# Reviewing a minibinder against 2-iminobutanoate/2-iminopropanoate deaminase

The starting design was a 79-residue minibinder, modelled with its first strand lying along a strand near the N-terminus of the target, 2-iminobutanoate/2-iminopropanoate deaminase.

Target sequence: MSSLIRSVISTAKVAGPIGPYSQAVLVDRTVYISGQIGLDPSSGQLVPGGVEKEAKQALKNIGEILKAAGCDFTNVVKTTVLLADINDFDTVNDVYKQYFKSNFPARAAYQVTALPKGGRIEIEAIAVRGPFTGPLL

Starting binder: MSEEERRARQLRENFRTAVRMAQRFVRNGALPVQPGYQAIVAAEDTIFIFDLRSDGTADVVGRNEYGEYRYPRVPVELR

Backbone model:
């Protein structure tokens, strides 16, 4: 039985925290990824083009954080999708499917009153580093 | 400049970036400077793992496709 290590995860390819939080925290094998909005890492501003473009950028940001944690989208077991407008759900699903292609994470999705910087979407994720053991026999 | 010299220059720049990020985490209270805590910082093609020590330093390992690089006792707590 080994002791637990708590790691702050950060990548320079994603905008740094603008408050008292980390891009992600790893404990044992579990990666807790802060909610990502569609911030362009170079400008620190929301990408133009509405919810579709913001969703793509948010998922790209999550992808960079996953990579820094030594994993990828197949390691994600839970997502939470926060929407400025629930009517954007189908558009978001079309983007989401480009990153989560099979063995889908558990998911909550719901509308909120407001998102940071007036964003249309925020996505947070929980990932578990592999490898995964198959079913017990 | 040779490819090896270019890679070495880039590695030094990536390391400096990662150290500044870790120092910010410590300064802002995001990262305790004690055993059992780490920072894992990606800078360009290199991942740096900072193993915190109680003396205000970290033992750092950088990894990329070209190798593994070690930096002992890197100051992360300034003052």
């Amino acid at each position: 039985m080994s002791s637990l290590i708590r790691s702050v995860i950060s990548t320079a390819k994603v905008a740094g925290p603008i408050g008292p939080y980390s891009q992600a925290v790893l404990v044992d094998r579990t990666v807790y990824i802060s909610g990502q909005i569609g911030l362009d890492p170079s400008s620190g501003q929301l990408v133009p083009g509405g919810v579709e473009k913001e969703a793509k950028q948010a998922l790209k940001n999550i992808g960079e954080i996953l990579k820094a944690a030594g994993c990828d989208f197949t390691n994600v077991v839970k997502t939470t999708v926060l929407l400025a407008d629930i009517n954007d759900f189908d558009t978001v699903n079309d983007v989401y499917k480009q990153y989560f292609k099979s063995n889908f994470p558990a998911r909550a999705a719901y509308q909120v009153t407001a998102l940071p910087k007036g964003g249309r979407i925020e996505i947070e994720a929980i990932a578990v580093r592999g490898p995964f053991t198959g079913p017990l026999l | 400049m040779s490819e090896e010299e270019r890679r070495a220059r880039q590695l030094r720049e990536n390391f400096r970036t990662a150290v500044r990020m870790a120092q910010r985490f410590v300064r802002n209270g995001a990262l305790p400077v004690q055993p059992g805590y780490q920072a894992i910082v990606a800078a360009e093609d290199t991942i740096f793992i900072f193993d915190l020590r109680s003396d205000g330093t970290a033992d750092v390992v950088g990894r990329n496709e070209y190798g593994e690089y070690r930096y002992p006792r890197v100051p992360v707590e300034l003052r």

Binder G36, Q38, I40 and A42 paired with the target through backbone hydrogen bonds to its R6, V8, S10 and A12, extending a β-sheet across the two proteins. Among the binder's side chains, Y37 lay against target R6, while Q38 rested on target I5 and S7 and hydrogen-bonded to the latter. I40 covered target S7 and I9, and A42 met target T11 and A68. From the binder's first helix, M21 reached target S10 and A12, and F25 reached target V8 and S10.

All structures and binding effects here are model predictions, and experiments might show something different. Each mutant was built from and compared with the best design up to that point, called the reference. Substitutions always refer to the binder.

## 1. A42T

The A42T mutant was predicted to bind the target less avidly than the reference. Threonine kept this strand position's backbone bonds to target S10 and A12 and its contact with target T11. However, it lost target A68, and binder M21 came away from target S10. A β-branched side chain may have been too bulky for the space alanine occupied. A42 was retained.

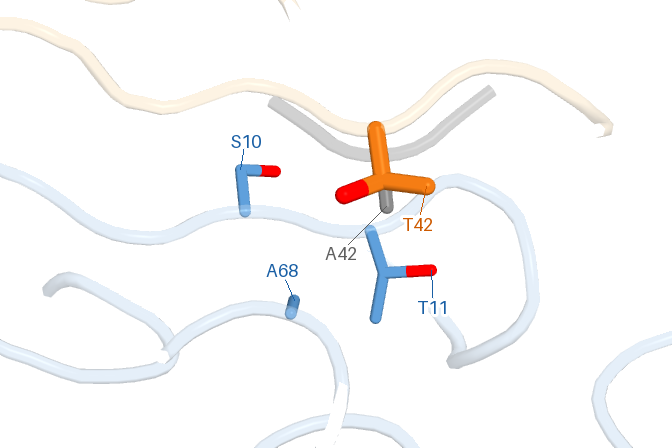
A42T beside target S10, T11 and A68, with the old side chain in gray, the new one in orange and target residues in blue. Only one of the repeated predictions is pictured each time, with dashes for its possible hydrogen bonds; the text counts only contacts that most of the models share.

## 2. L31M

The binder with L31M matched the reference in predicted binding. Leucine in this loop had only grazed target V8, whereas the longer, more flexible methionine settled against it. The added nonpolar contact brought no evident benefit, so L31 stayed.

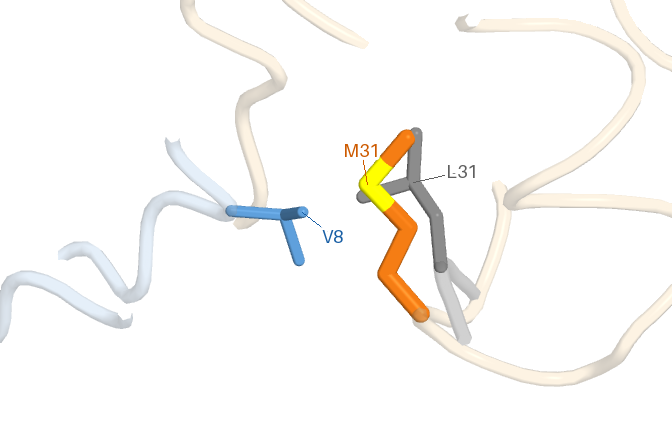
L31M shown with target V8.

## 3. I40M

According to the structural model, I40M decreased binding to the target. Methionine preserved the backbone bonds to target V8 and S10, still covered target S7 and I9, and also reached target A69. Despite that wider reach, isoleucine may have suited the site better because it is hydrophobic, less flexible and well disposed to a strand. The substitution was dropped.

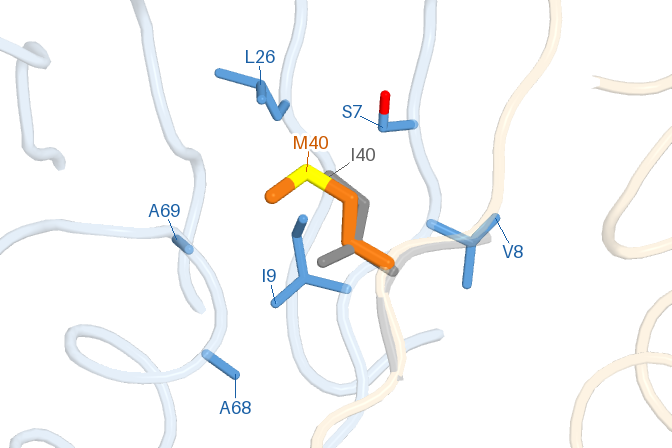
I40M among target S7, V8, I9, L26, A68 and A69.

## 4. A22V

A22V merited a look, because it was predicted to improve binding. Neither alanine nor valine at this position in the first helix made lasting contact with the target, so the contacts did not explain the gain. Valine may have filled space within the binder and steadied the helix against its sheet. This mutant became the reference.

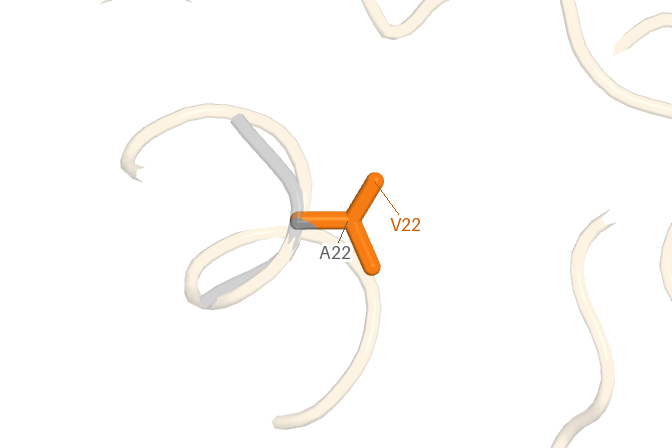
A22V, with no target residue near enough to be drawn.

## 5. A39I

Against the reference, A39I likely lost on binding by a wide margin. Alanine had only brushed target V8, and with isoleucine the model could not place the binder reliably, leaving no new contacts to interpret. Side chains alternate along a strand, so position 39 should point to the opposite face from binder Q38 and I40. There may have been little room on that face. A39 was kept.

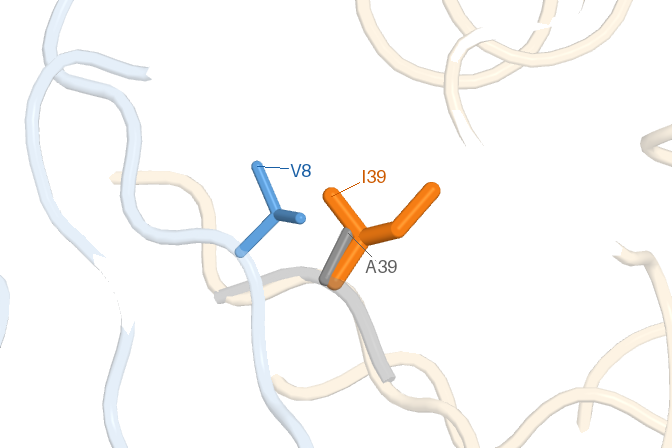
A39I shown with target V8.

## 6. F25Q

The F25Q mutant was built from the reference and was computed to be the stronger binder. Phenylalanine had projected from the first helix onto target V8 and S10. Glutamine instead formed a hydrogen bond to target S10, and binder L31 now lay against target V8. The polar amide plausibly suited the serine better than an aromatic ring had, while leucine took over the nonpolar contact. F25Q joined A22V in the reference.

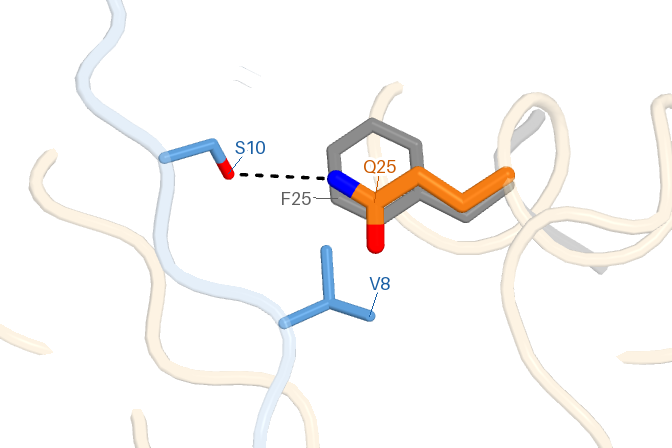
F25Q beside target V8 and S10.

## 7. T17V

The T17V mutant was expected to bind about as well as the reference. The substitution exchanged a hydroxyl for a methyl group in the first helix, with little change in shape. Both residues only skimmed target A12, which may be why polarity mattered so little here. T17 remained.

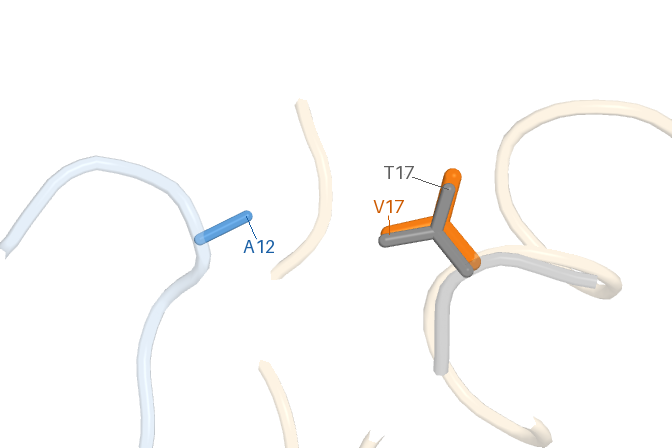
T17V shown with target A12.

## 8. G36A and Y37F

The binder with G36A and Y37F fell far short of the reference in predicted binding. Alanine kept the loop's backbone bond to target R6, and phenylalanine lay against that arginine as tyrosine had, so the contacts offered no explanation. Glycine may have allowed a backbone shape needed at the entrance to the strand, or the tyrosine hydroxyl may have mattered. The two effects could not be separated, and both substitutions were discarded.

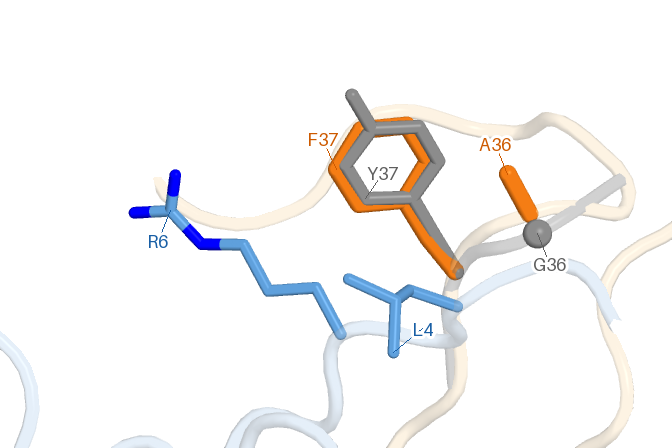
G36A and Y37F near target L4 and R6.

## 9. A42S

According to the structural model, A42S left binding essentially unaffected. Serine preserved the backbone bonds to target S10 and A12 and the contacts with target T11 and A68, the second of which threonine had lost. Since serine and threonine both carry a hydroxyl, size or branching seemed to matter more here than polarity. The reference kept alanine.

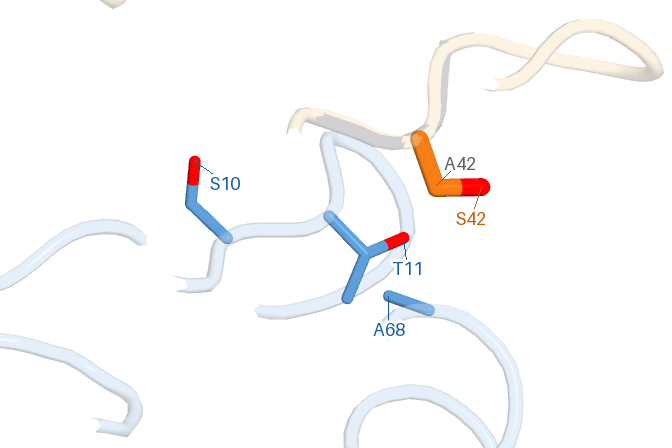
A42S beside target S10, T11 and A68.

## 10. Y37W and V41A

Y37W with V41A merited a look, because the pair was predicted to impair binding severely. Tryptophan stayed against target R6 and extended to target V8, while position 41 hardly met target S10 as either valine or alanine. These contacts did not account for the loss. The larger ring may have fitted poorly, or shortening the valine may have weakened the strand, but this mutant alone could not distinguish the two. Neither was carried forward.

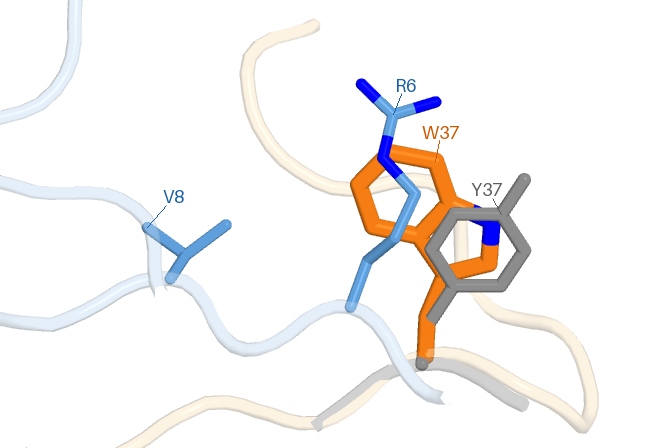
Y37W shown with target R6 and V8.

## 11. E44Y

Against the reference, E44Y likely tied on binding. Glutamate, in the loop after the first strand, had made only glancing contact with target K13. Tyrosine rested against both target A12 and K13. The new surface contact may have been offset by losing a negative charge near the lysine, or this end of the site may have contributed little. E44 was left in place.

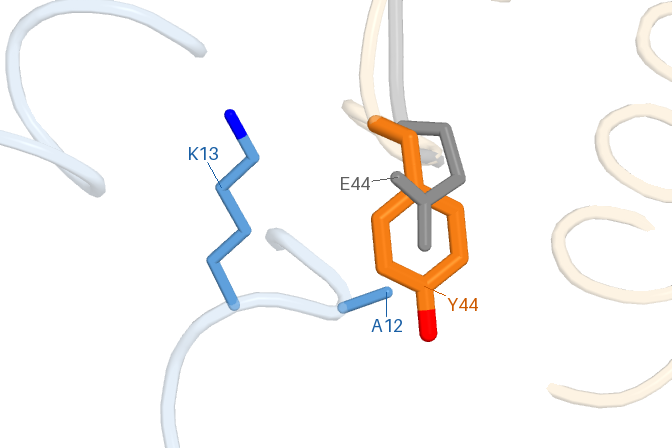
E44Y beside target A12 and K13.

## 12. A43V and G62A

The mutant carrying A43V and G62A was built from the reference and was modelled as the stronger binder. Position 43, at the end of the first strand, stayed at the fringe of target A12. Position 62, in the third strand, had no persistent target contact before or after, so the interface showed no clear cause. Valine favors strands more than alanine does, and alanine restricts the backbone more than glycine, so either could have firmed up the sheet. Neither was tested alone, and both entered the reference.

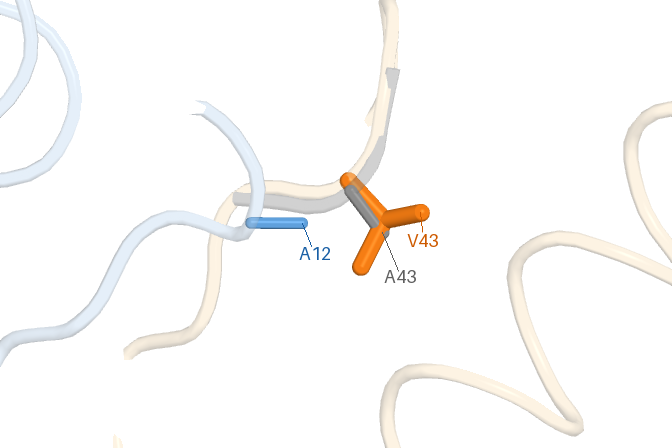
A43V shown with target A12.

## 13. Y37Q and Q38E

The mutant with Y37Q and Q38E was predicted to bind less avidly than the reference. Glutamine at 37 largely lost contact with target R6. Glutamate at 38 kept the backbone bonds to target R6 and V8, the contacts with target I5 and S7, and the hydrogen bond to target S7. Reduced cover of the arginine was the visible change, but the new negative charge could also have carried a cost. Both substitutions were set aside.

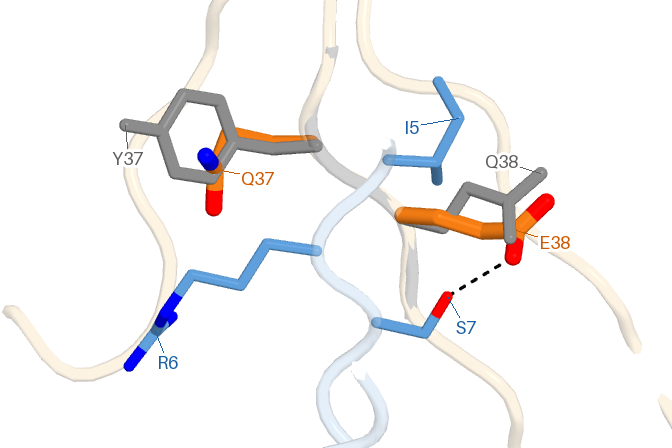
Y37Q and Q38E alongside target I5, R6 and S7.

## 14. Y37V

The binder with Y37V underperformed the reference in the prediction. Valine suits a strand, but it scarcely reached target R6, where the tyrosine ring had lain. An aromatic face can rest along an arginine's aliphatic chain or flat guanidinium group, and losing that support probably contributed. Y37 was retained.

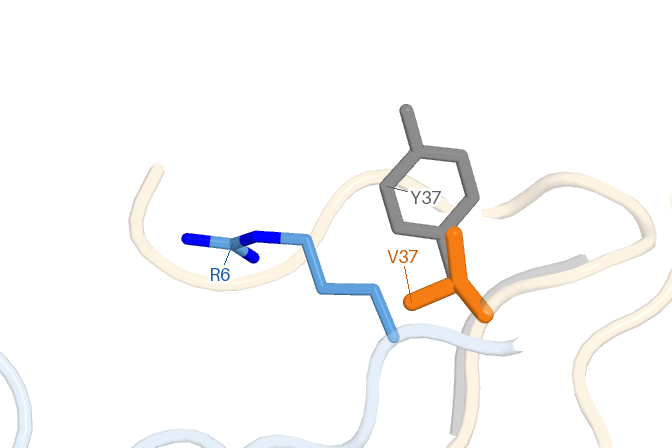
Y37V shown with target R6.

## 15. I40S and A42S

According to the structural model, I40S with A42S sharply decreased binding. Serine at 40 kept its backbone pairing and hydrogen-bonded to the backbone of target A68, but gave up the packing against target S7 and I9. Serine at 42 kept its contacts and added a backbone hydrogen bond to target T11. Elsewhere, binder E44 gained a backbone hydrogen bond to target K13, while binder Q38 lost its hydrogen bond to target S7.

Because A42S alone had been neutral on an earlier reference, I40S was the likelier cause. The new polar contacts apparently could not replace hydrophobic cover of target I9. The pair was not kept.

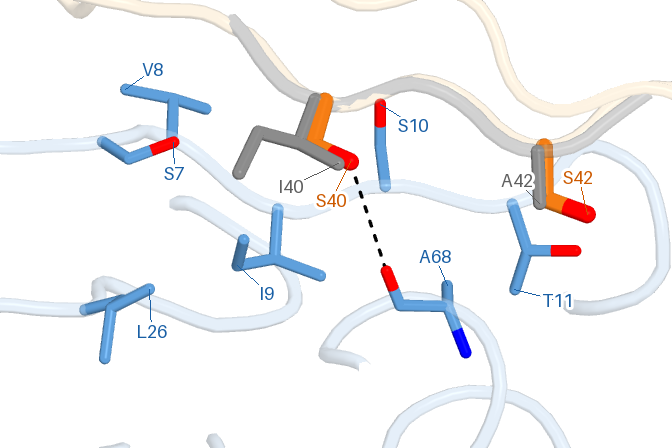
I40S and A42S among target S7, V8, I9, S10, T11, L26 and A68.

## 16. V41L

V41L merited a look, because it was predicted to impair binding. Both side chains made only marginal contact with target S10, leaving the loss unexplained at the interface. Leucine lacks valine's β-branch, as did the alanine tried earlier alongside Y37W, so valine may have helped hold the strand in shape for pairing. V41 stayed.

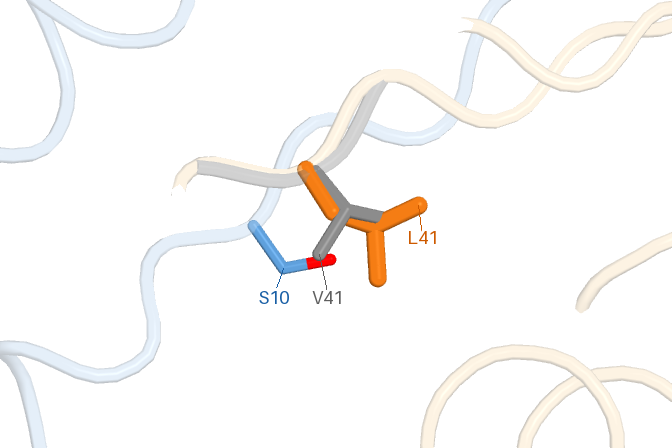
V41L shown with target S10.

## 17. Y37W

Against the reference, Y37W likely lost on binding. Tryptophan lay against target R6 just as tyrosine had, so the contacts did not reveal why. An aromatic ring alone was evidently not enough, and tyrosine's particular shape or hydroxyl may have mattered. The predicted loss was smaller than with Y37W and V41A together, suggesting that V41A had added to it, although the reference had changed in between. Tyrosine was kept.

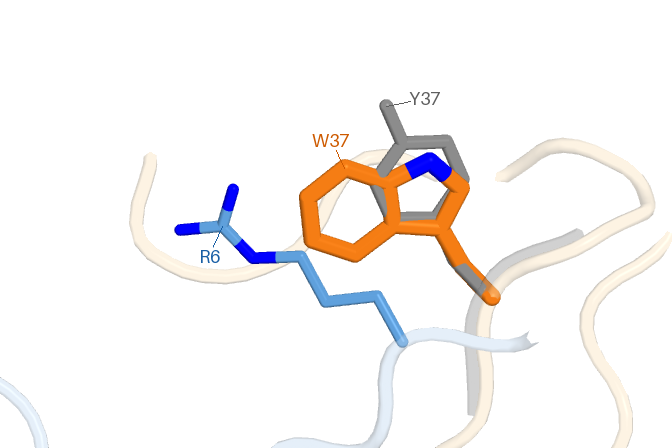
Y37W beside target R6.

## The best design and what the target favors

The best design carried A22V, F25Q, A43V and G62A. It was predicted to bind far better than the start, with a confidently modelled interface.

Final binder: MSEEERRARQLRENFRTAVRMVQRQVRNGALPVQPGYQAIVAVEDTIFIFDLRSDGTADVVARNEYGEYRYPRVPVELR

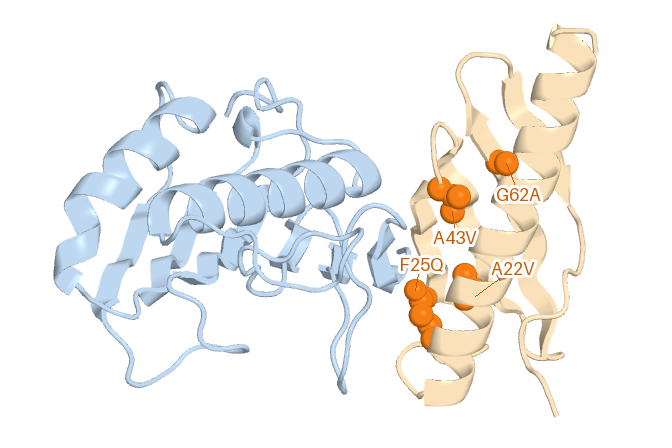
The whole final complex, with the target in pale blue, the binder in pale orange and side chains that differ from the start as orange spheres.

The predictions favored preserving the strand pairing, with binder G36, Q38, I40 and A42 bonded to the backbone of target R6, V8, S10 and A12. Along that strand they favored tyrosine at 37 against target R6, isoleucine at 40 over target S7 and I9, and a small residue at 42, alanine or serine, against target T11 and A68. Binder G36 and Q38 were changed only in unsuccessful pairs, so their individual requirements remained open.

Beside the strand, the preferred arrangement had binder Q25 hydrogen-bonded to target S10, binder L31 on target V8, and binder M21 on target T11 and A12. Valine at 22 and the combination of V43 and A62 were also favored, possibly because they supported the binder's own fold.

The predictions argued against added bulk at binder positions 39 and 42, and against replacing its Y37, I40 or V41 with the residues tried. Extra contact from methionine at 31 or 40, or from tyrosine at 44, brought no predicted gain. Overall, they favored a well-supported pairing strand with closely fitting side chains and a polar partner for target S10.